Target: Transposase IS4-like domain-containing protein

Target sequence: MNVPLRCPDYSCVSRRAKSVNVSFKTPTRGEIAHLVIDSTGLKVFGEGEWKVKKHGQERRRIWRKLHLAVDSKTHEIICADLSLNNVTDSEAFPGLIRQTHRKIRSAAADGAYDTRLCHDELRRKKISALIPPRKGAGYWPGEYADRNRAVANQRMTGSNARWKWTTDYNRRSIAETAMYRVKQLFGGSLTLRDYDGQVAEAMALVRALNKMTKAGMPESVRIA

Starting binder sequence: GEDEEERIILAVRRFRQILRPSRDRGDGEEMSEEDKDEIFRLFVEVLRELQPDADDDLYDRLRDAFRNIKTKADVFFVLIELFQ

This is the structural model for those sequences.
């Protein structure tokens, strides 16, 4: 039989349970002052699906990435998306941030997001970009003012340290509580084997995390 | 507090163990009525921590939703709707 790799027919279990929209959305409204973008890897466990064997590409465990956007003030997860492991953080970012239509004043992410793709999306949405340029970064012609300002600072001072201080970039650490809860609840893994099931599992657990946040499980704000 | 968060984490880990598909079946594996009952009890435990003031109507809706599921993967789709 010469059928290409199976195209999912979307007769998946989600339709049998209910017409459930698995894309992530939160009912919270209002402006977001500071959003933190990050991702974490999740293993896919299962004895019948994993070929952790001595074949080339099959020697490593199957991974997924959970992409997250967190409101640093409220610790609420605003956006959540699951991807295959070969999707870069930068490639996933536009679809992630488009899950919300709330106004966002600033967004912080690590250097994996220092791409034209991410900066273009942030500029289109009028979000201030707090993304450190890579060492030795050059200027980008065009409308990349936030990035070029960070590059100028890096060149003047020899590192991103002053830029991080003047932009309060390390405020990103306020989202560590949310990221800690993500890691604890998922335990580093997904239990379902089909991708559609894995998306549903991830989105359900992220919603549970947001409920935990609203239930008054707050953490003290760190004082530097 | 931390005790409540830990109880939620442990309950979630427990029901994910029950929901793990067997080797020979994928996510479409049907649940026994015993498994459905245990998963429902675990969700009630989670909801008591997350919404201690929830009324009987919420729990009745949860029970009705679980009557309509058949497979292990269906549970997470029900949860997505419940935790909106």
């Amino acid at each position: 039989m010469n059928v290409p790799l199976r195209c999912p027919d979307y007769s998946c279990v989600s339709r049998r349970a209910k017409s459930v929209n698995v894309s992530f959305k939160t009912p919270t409204r209002g402006e977001i002052a500071h959003l933190v973008i990050d991702s974490t890897g999740l293993k896919v466990f299962g004895e019948g699906e994993w070929k952790v064997k001595k074949h080339g590409q099959e020697r490593r465990r199957i991974w997924r990435k959970l992409h997250l956007a967190v409101d640093s003030k409220t610790h609420e997860i605003i956006c959540a998306d699951l991807s295959l492991n070969n999707v870069t953080d930068s490639e996933a970012f536009p679809g992630l941030i488009r899950q919300t239509h709330r106004k966002i004043r600033s967004a912080a992410a690590d250097g994996a997001y220092d791409t034209r793709l991410c900066h273009d999306e942030l500029r289109r949405k009028k979000i201030s970009a707090l993304i450190p340029p890579r060492k030795g970064a050059g200027y980008w012609p065009g409308e990349y003012a936030d990035r070029n300002r960070a590059v100028a600072n890096q060149r003047m001072t020899g590192s991103n340290a002053r830029w991080k201080w003047t932009t309060d970039y390390n405020r990103r650490s306020i989202a560590e509580t949310a990221m800690y809860r993500v890691k604890q609840l998922f335990g580093g893994s997904l239990t379902l084997r089909d991708y559609d099931g894995q998306v549903a599992e991830a989105m359900a657990l992220v919603r549970a995390l947001n409920k935990m946040t609203k239930a008054g499980m707050p953490e003290s704000v760190r004082i530097a | 507090g931390e005790d409540e968060e830990e109880r939620i984490i442990l309950a979630v880990r427990r029901f994910r163990q029950i929901l793990r598909p067997s080797r020979d079946r994928g996510d479409g594996e049907e649940m026994s009525e015993e498994d459905k009952d245990e998963i429902f009890r675990l969700f009630v435990e989670v909801l008591r921590e997350l919404q201690p003031d929830a009324d009987d109507d919420l729990y009745d809706r949860l029970r009705d939703a679980f009557r309509n599921i058949k497979t292990k993967a269906d549970v997470f789709f029900v949860l997505i709707e419940l935790f909106q």

All structures and binding outcomes here are computed predictions, not assay measurements.

## Mutant 1

With the starting binder as the reference, what does L50→D in helix 2 do?

Prediction: It greatly destabilizes the complex. Leucine rests against target K211 and M212, whereas aspartate only grazes K211 and A215, and the binder shifts. A short, charged side chain probably cannot replace that nonpolar contact. The reference stays.

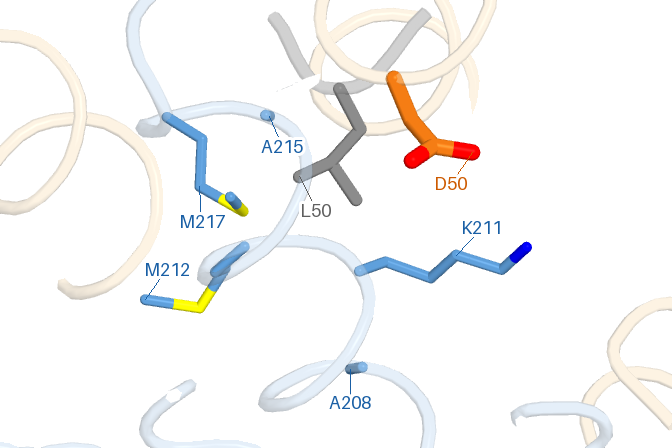
L50→D, with the old side chain gray, the new one orange, and target residues including K211, M212 and A215 blue. The close-ups each come from a single predicted structure, whose polar contacts are dashed; the discussion ignores those that don't recur across predictions.

## Mutant 2

How does E5→M/A73→W, in helices 1 and 4, fare?

Prediction: Binding is expected to be much worse, so neither replacement is kept. Methionine still touches target R181 and M212 but loses the salt bridge to R181. Tryptophan reaches target A17, K18, D194, D196 and G197, while binder P21 leaves target L192. Lost charge pairing or added bulk could be responsible.

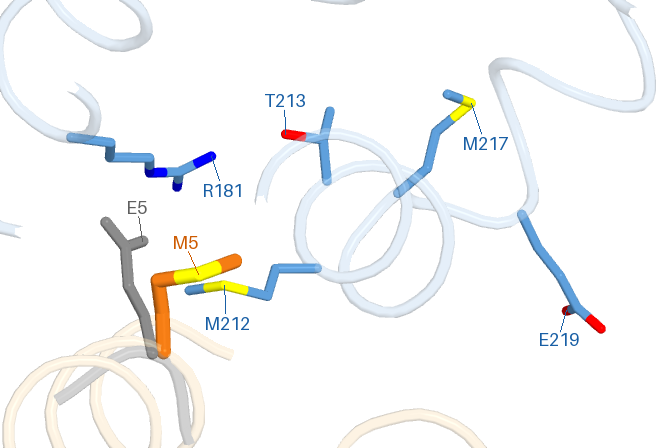
E5→M beside target R181 and M212.

## Mutant 3

What follows from L50→K/F83→Q, in helices 2 and 4?

Prediction: The complex is strongly destabilized, and the reference stands. Lysine and glutamine hydrogen-bond to the target backbone at K211 and A204, respectively. However, position 50 loses target M212, position 83 loses target A208 and K211, and the binder moves. The new bonds seem a poor exchange for hydrophobic contact.

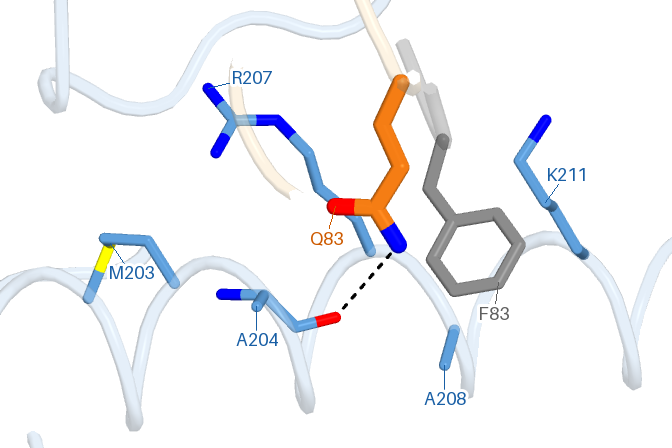
F83→Q near target A204, R207, A208 and K211.

## Mutant 4

What is the effect of L82→F in helix 4?

Prediction: This mutant is predicted to bind better and becomes the reference. Neither side chain makes lasting contact with the target, so the contacts do not explain the gain.

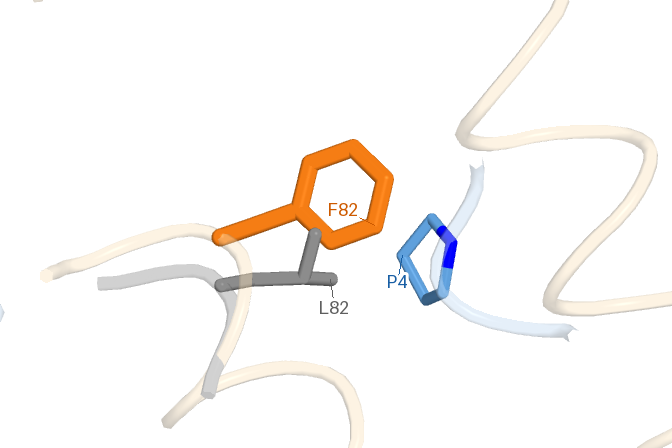
L82→F with target P4.

## Mutant 5

What happens with L19→Q/D74→L/E81→P, the first in helix 1 and the others in helix 4?

Prediction: Modelled binding is far worse, and all three are dropped. The mutant cannot be placed reliably on the target. Beforehand, binder L19 only brushes target L192 and the other two have no persistent contact. Proline may disrupt helix 4, but its effect is not isolated.

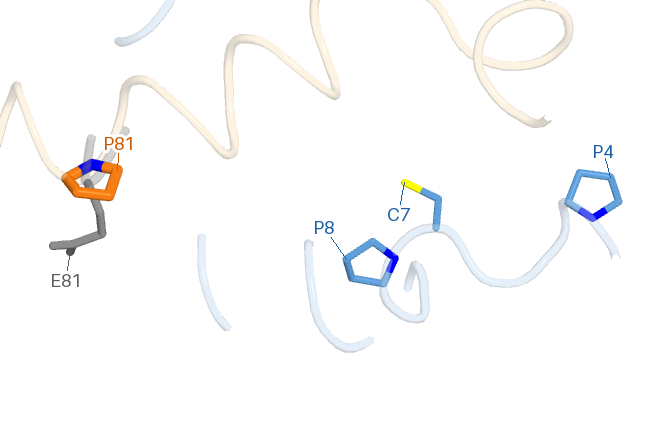
E81→P with target P4, C7 and P8.

## Mutant 6

How does F77→L in helix 4 compare with the reference?

Prediction: Computed binding is about the same, and the reference is retained. Phenylalanine lies against target R16, V20 and A200, while leucine just reaches A200. The ring's contacts appear dispensable.

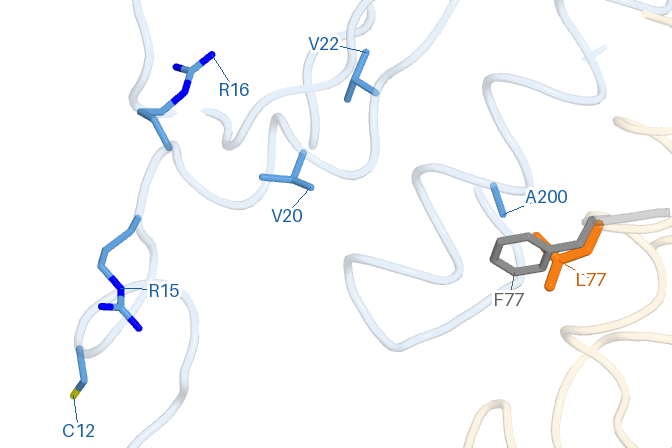
F77→L near target R16, V20 and A200.

## Mutant 7

What does D24→K/D64→V/F76→L, in a loop, helix 3 and helix 4, do?

Prediction: It severely destabilizes the complex, leaving no dependable binding arrangement, and is discarded. Of the original residues, only F76 steadily engages the target, at L192, A200, E201 and A204. Losing its ring is a plausible cause, although removing the aspartates could also affect the binder.

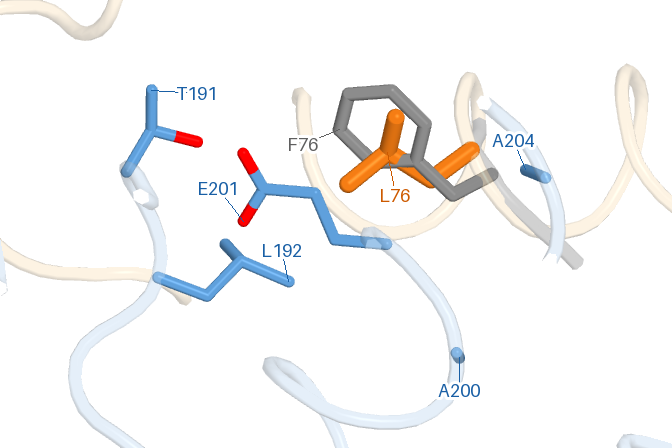
F76→L among target L192, A200, E201 and A204.

## Mutant 8

How does I8→K/Q84→M, in helix 1 and at the binder's C-terminus, turn out?

Prediction: The pair is predicted to bind much worse and is not adopted. Position 8 keeps target M212 but loses M217, and position 84 loses its backbone hydrogen bond to target K211 as the binder shifts. A charge beside the target methionines may be unfavorable, though either replacement could contribute.

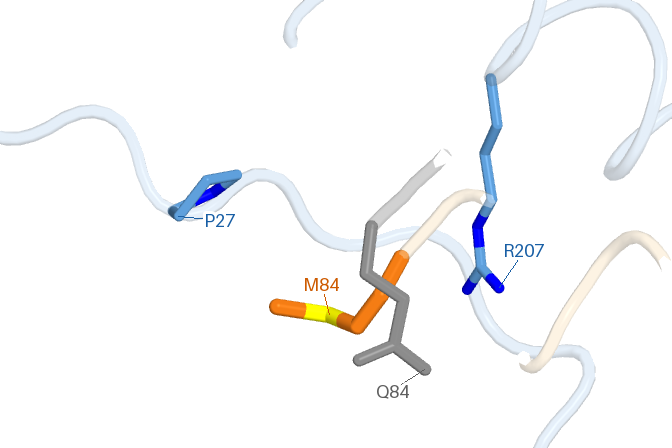
Q84→M with target P27 and R207.

## Mutant 9

What results from A65→R/E81→R/F83→K, spanning helices 3 and 4?

Prediction: The complex is destabilized, so the reference remains. Positions 65 and 81 have no steady target contact before or after. Lysine gives up phenylalanine's hold on target R207, A208 and K211, merely skimming R207. Binder F76 and I80 also lose target A204 and R207, respectively. Like mutant 3, this suggests that the ring helps seat helix 4.

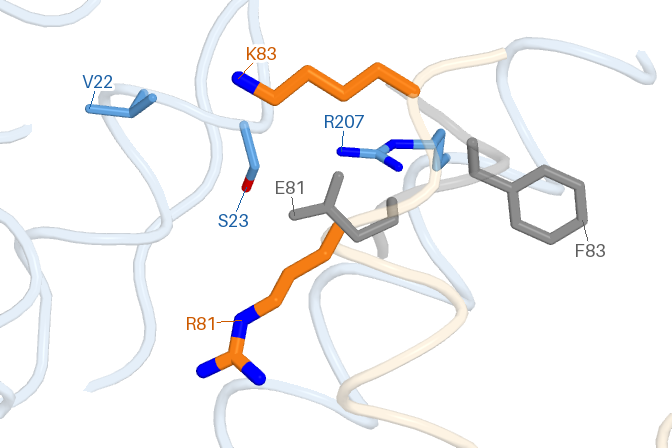
F83→K and E81→R near target V22, S23 and R207, with the old binder overlaid on the new pose.

## Mutant 10

How does I8→T/F77→L/L79→M, in helices 1 and 4, affect the complex?

Prediction: Together the replacements stabilize it and give the new reference. Threonine keeps target M212 but not M217, leucine meets target R16 and A17, and methionine preserves contact with target A204. Binder I9 gains target L185 and M212, so helix 1 may settle more snugly. F77→L alone is neutral, and no single replacement can be credited.

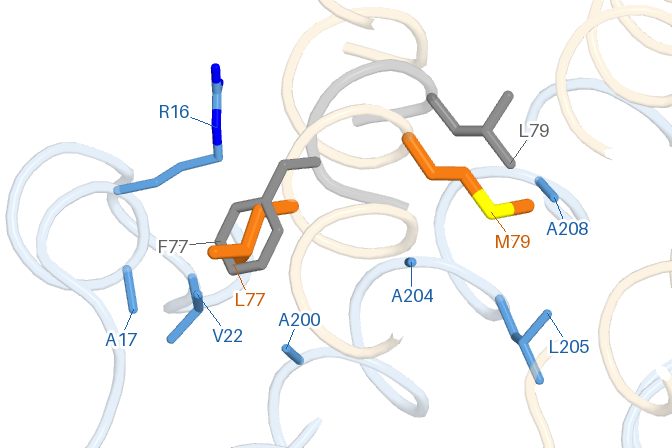
F77→L and L79→M near target R16, A17, A200 and A204.

## Mutant 11

What does the loop replacement R20→K do?

Prediction: Expected binding is essentially unchanged, and arginine stays. Lysine touches target T191 where arginine has no consistent partner, so an added contact need not bring a gain.

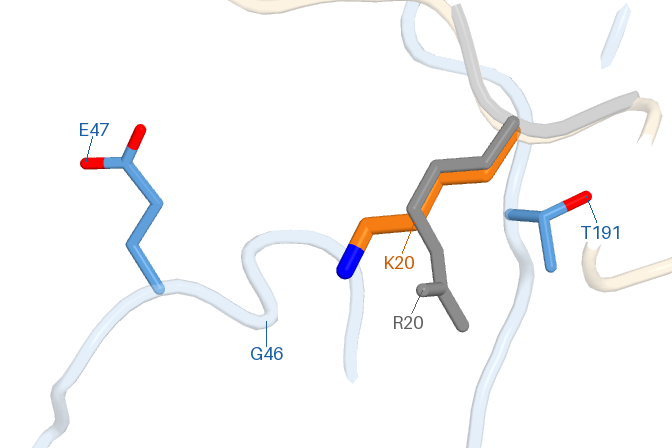
R20→K with target G46, E47 and T191.

## Mutant 12

How does Q51→E/A73→T, in the loop after helix 2 and in helix 4, fare?

Prediction: It is predicted to bind better and takes over as the reference. Glutamate turns a glancing contact with target K211 into a salt bridge. Threonine sits against target G197, whereas alanine only grazes L192. Binder L50 also gains target A208, though binder P21 loses a backbone hydrogen bond to target R193. Charge pairing and a modest increase in size may both help.

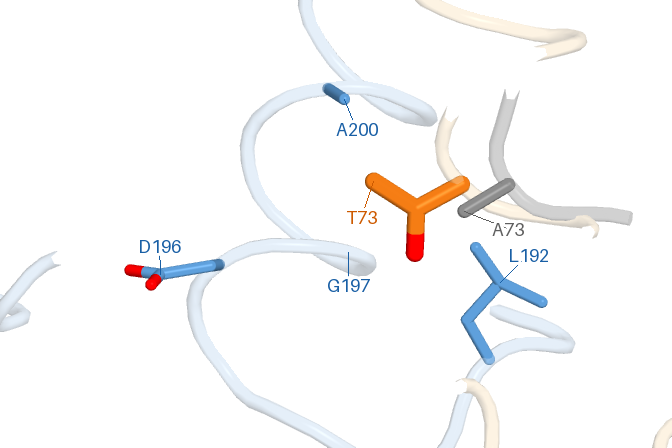
A73→T near target L192, D196 and G197.

## Mutant 13

What is the outcome of K72→M in helix 4?

Prediction: Modelled binding is worse, so lysine is kept. Methionine makes fuller contact with target L192, but binder R20 loses target F45 and binder S22 loses its backbone hydrogen bond to target R193. Disturbing that binder loop may outweigh the local gain.

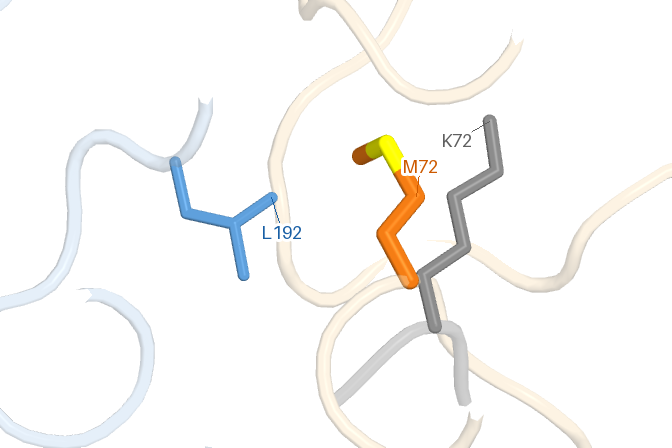
K72→M beside target L192.

## Mutant 14

What follows from E4→D in helix 1?

Prediction: Computed stability is about the same, and the reference holds. Both residues are acidic and neither steadily contacts the target, which probably explains the tolerance.

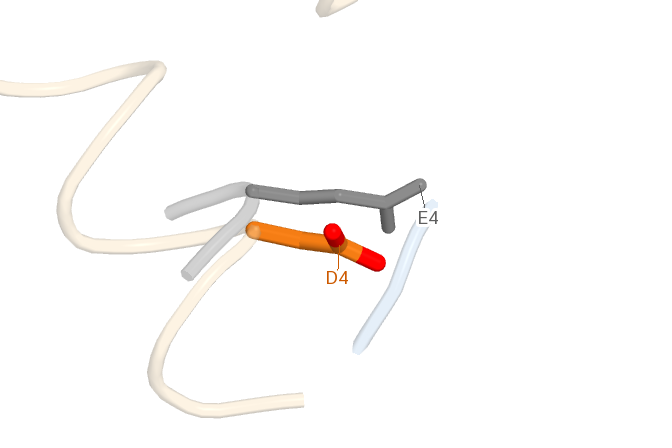
E4→D, with no target residue close enough to draw.

## Mutant 15

What happens with E5→D/R16→W/L50→F, in helices 1 and 2?

Prediction: The complex is greatly destabilized, and the mutant is set aside. The shorter aspartate loses the salt bridge to target R181. Tryptophan lies against target F186, A204 and L205 but forfeits arginine's salt bridge to E201 and hydrogen bonds to the backbone of L185, F186 and S189. Phenylalanine keeps target K211 and M212 but not A208. The lost polar interactions are a likely cause, though the replacements are not tested separately.

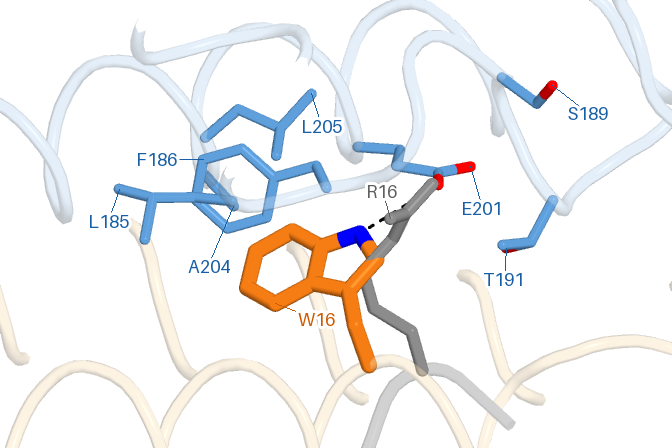
R16→W among target L185, F186, S189, E201 and L205.

## What the target wants

The best design is mutant 12, which carries I8→T/Q51→E/A73→T/F77→L/L79→M/L82→F and is predicted to bind far better than the start.

Final binder sequence: GEDEEERTILAVRRFRQILRPSRDRGDGEEMSEEDKDEIFRLFVEVLRELEPDADDDLYDRLRDAFRNIKTKTDVFLVMIEFFQ

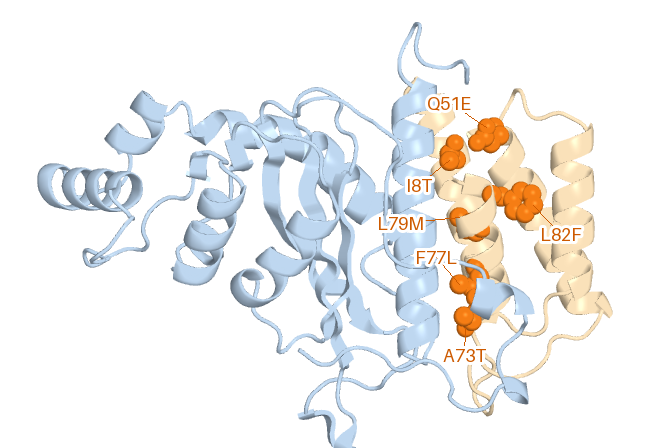
The final complex, with the target pale blue, the binder pale orange, and side chains that differ from the start as orange spheres.

The predictions favor hydrophobic side chains along the target's helical stretch from A200 to M212: aromatic rings at binder positions 76 and 83, and leucine at 50. Binder I80 also lies on this stretch, though it is never varied.

Around them, the favored charges complement the target. Binder E5 pairs with target R181, binder E51 with target K211, and binder R16 with target E201 and nearby backbone. The binder loop from S22 to D27 adds hydrogen bonds to target R193 and D194. Threonine is accommodated at binder positions 8 and 73, leucine suffices at 77, and phenylalanine helps at 82 without an evident contact.

The predictions argue against aspartate at binder position 50 and methionine at 72. More tentatively, because these replacements come in combinations, they disfavor removing the rings at 76 and 83, breaking the salt bridges at 5 and 16, and introducing lysine at 8 or 50, tryptophan at 73 or proline within helix 4.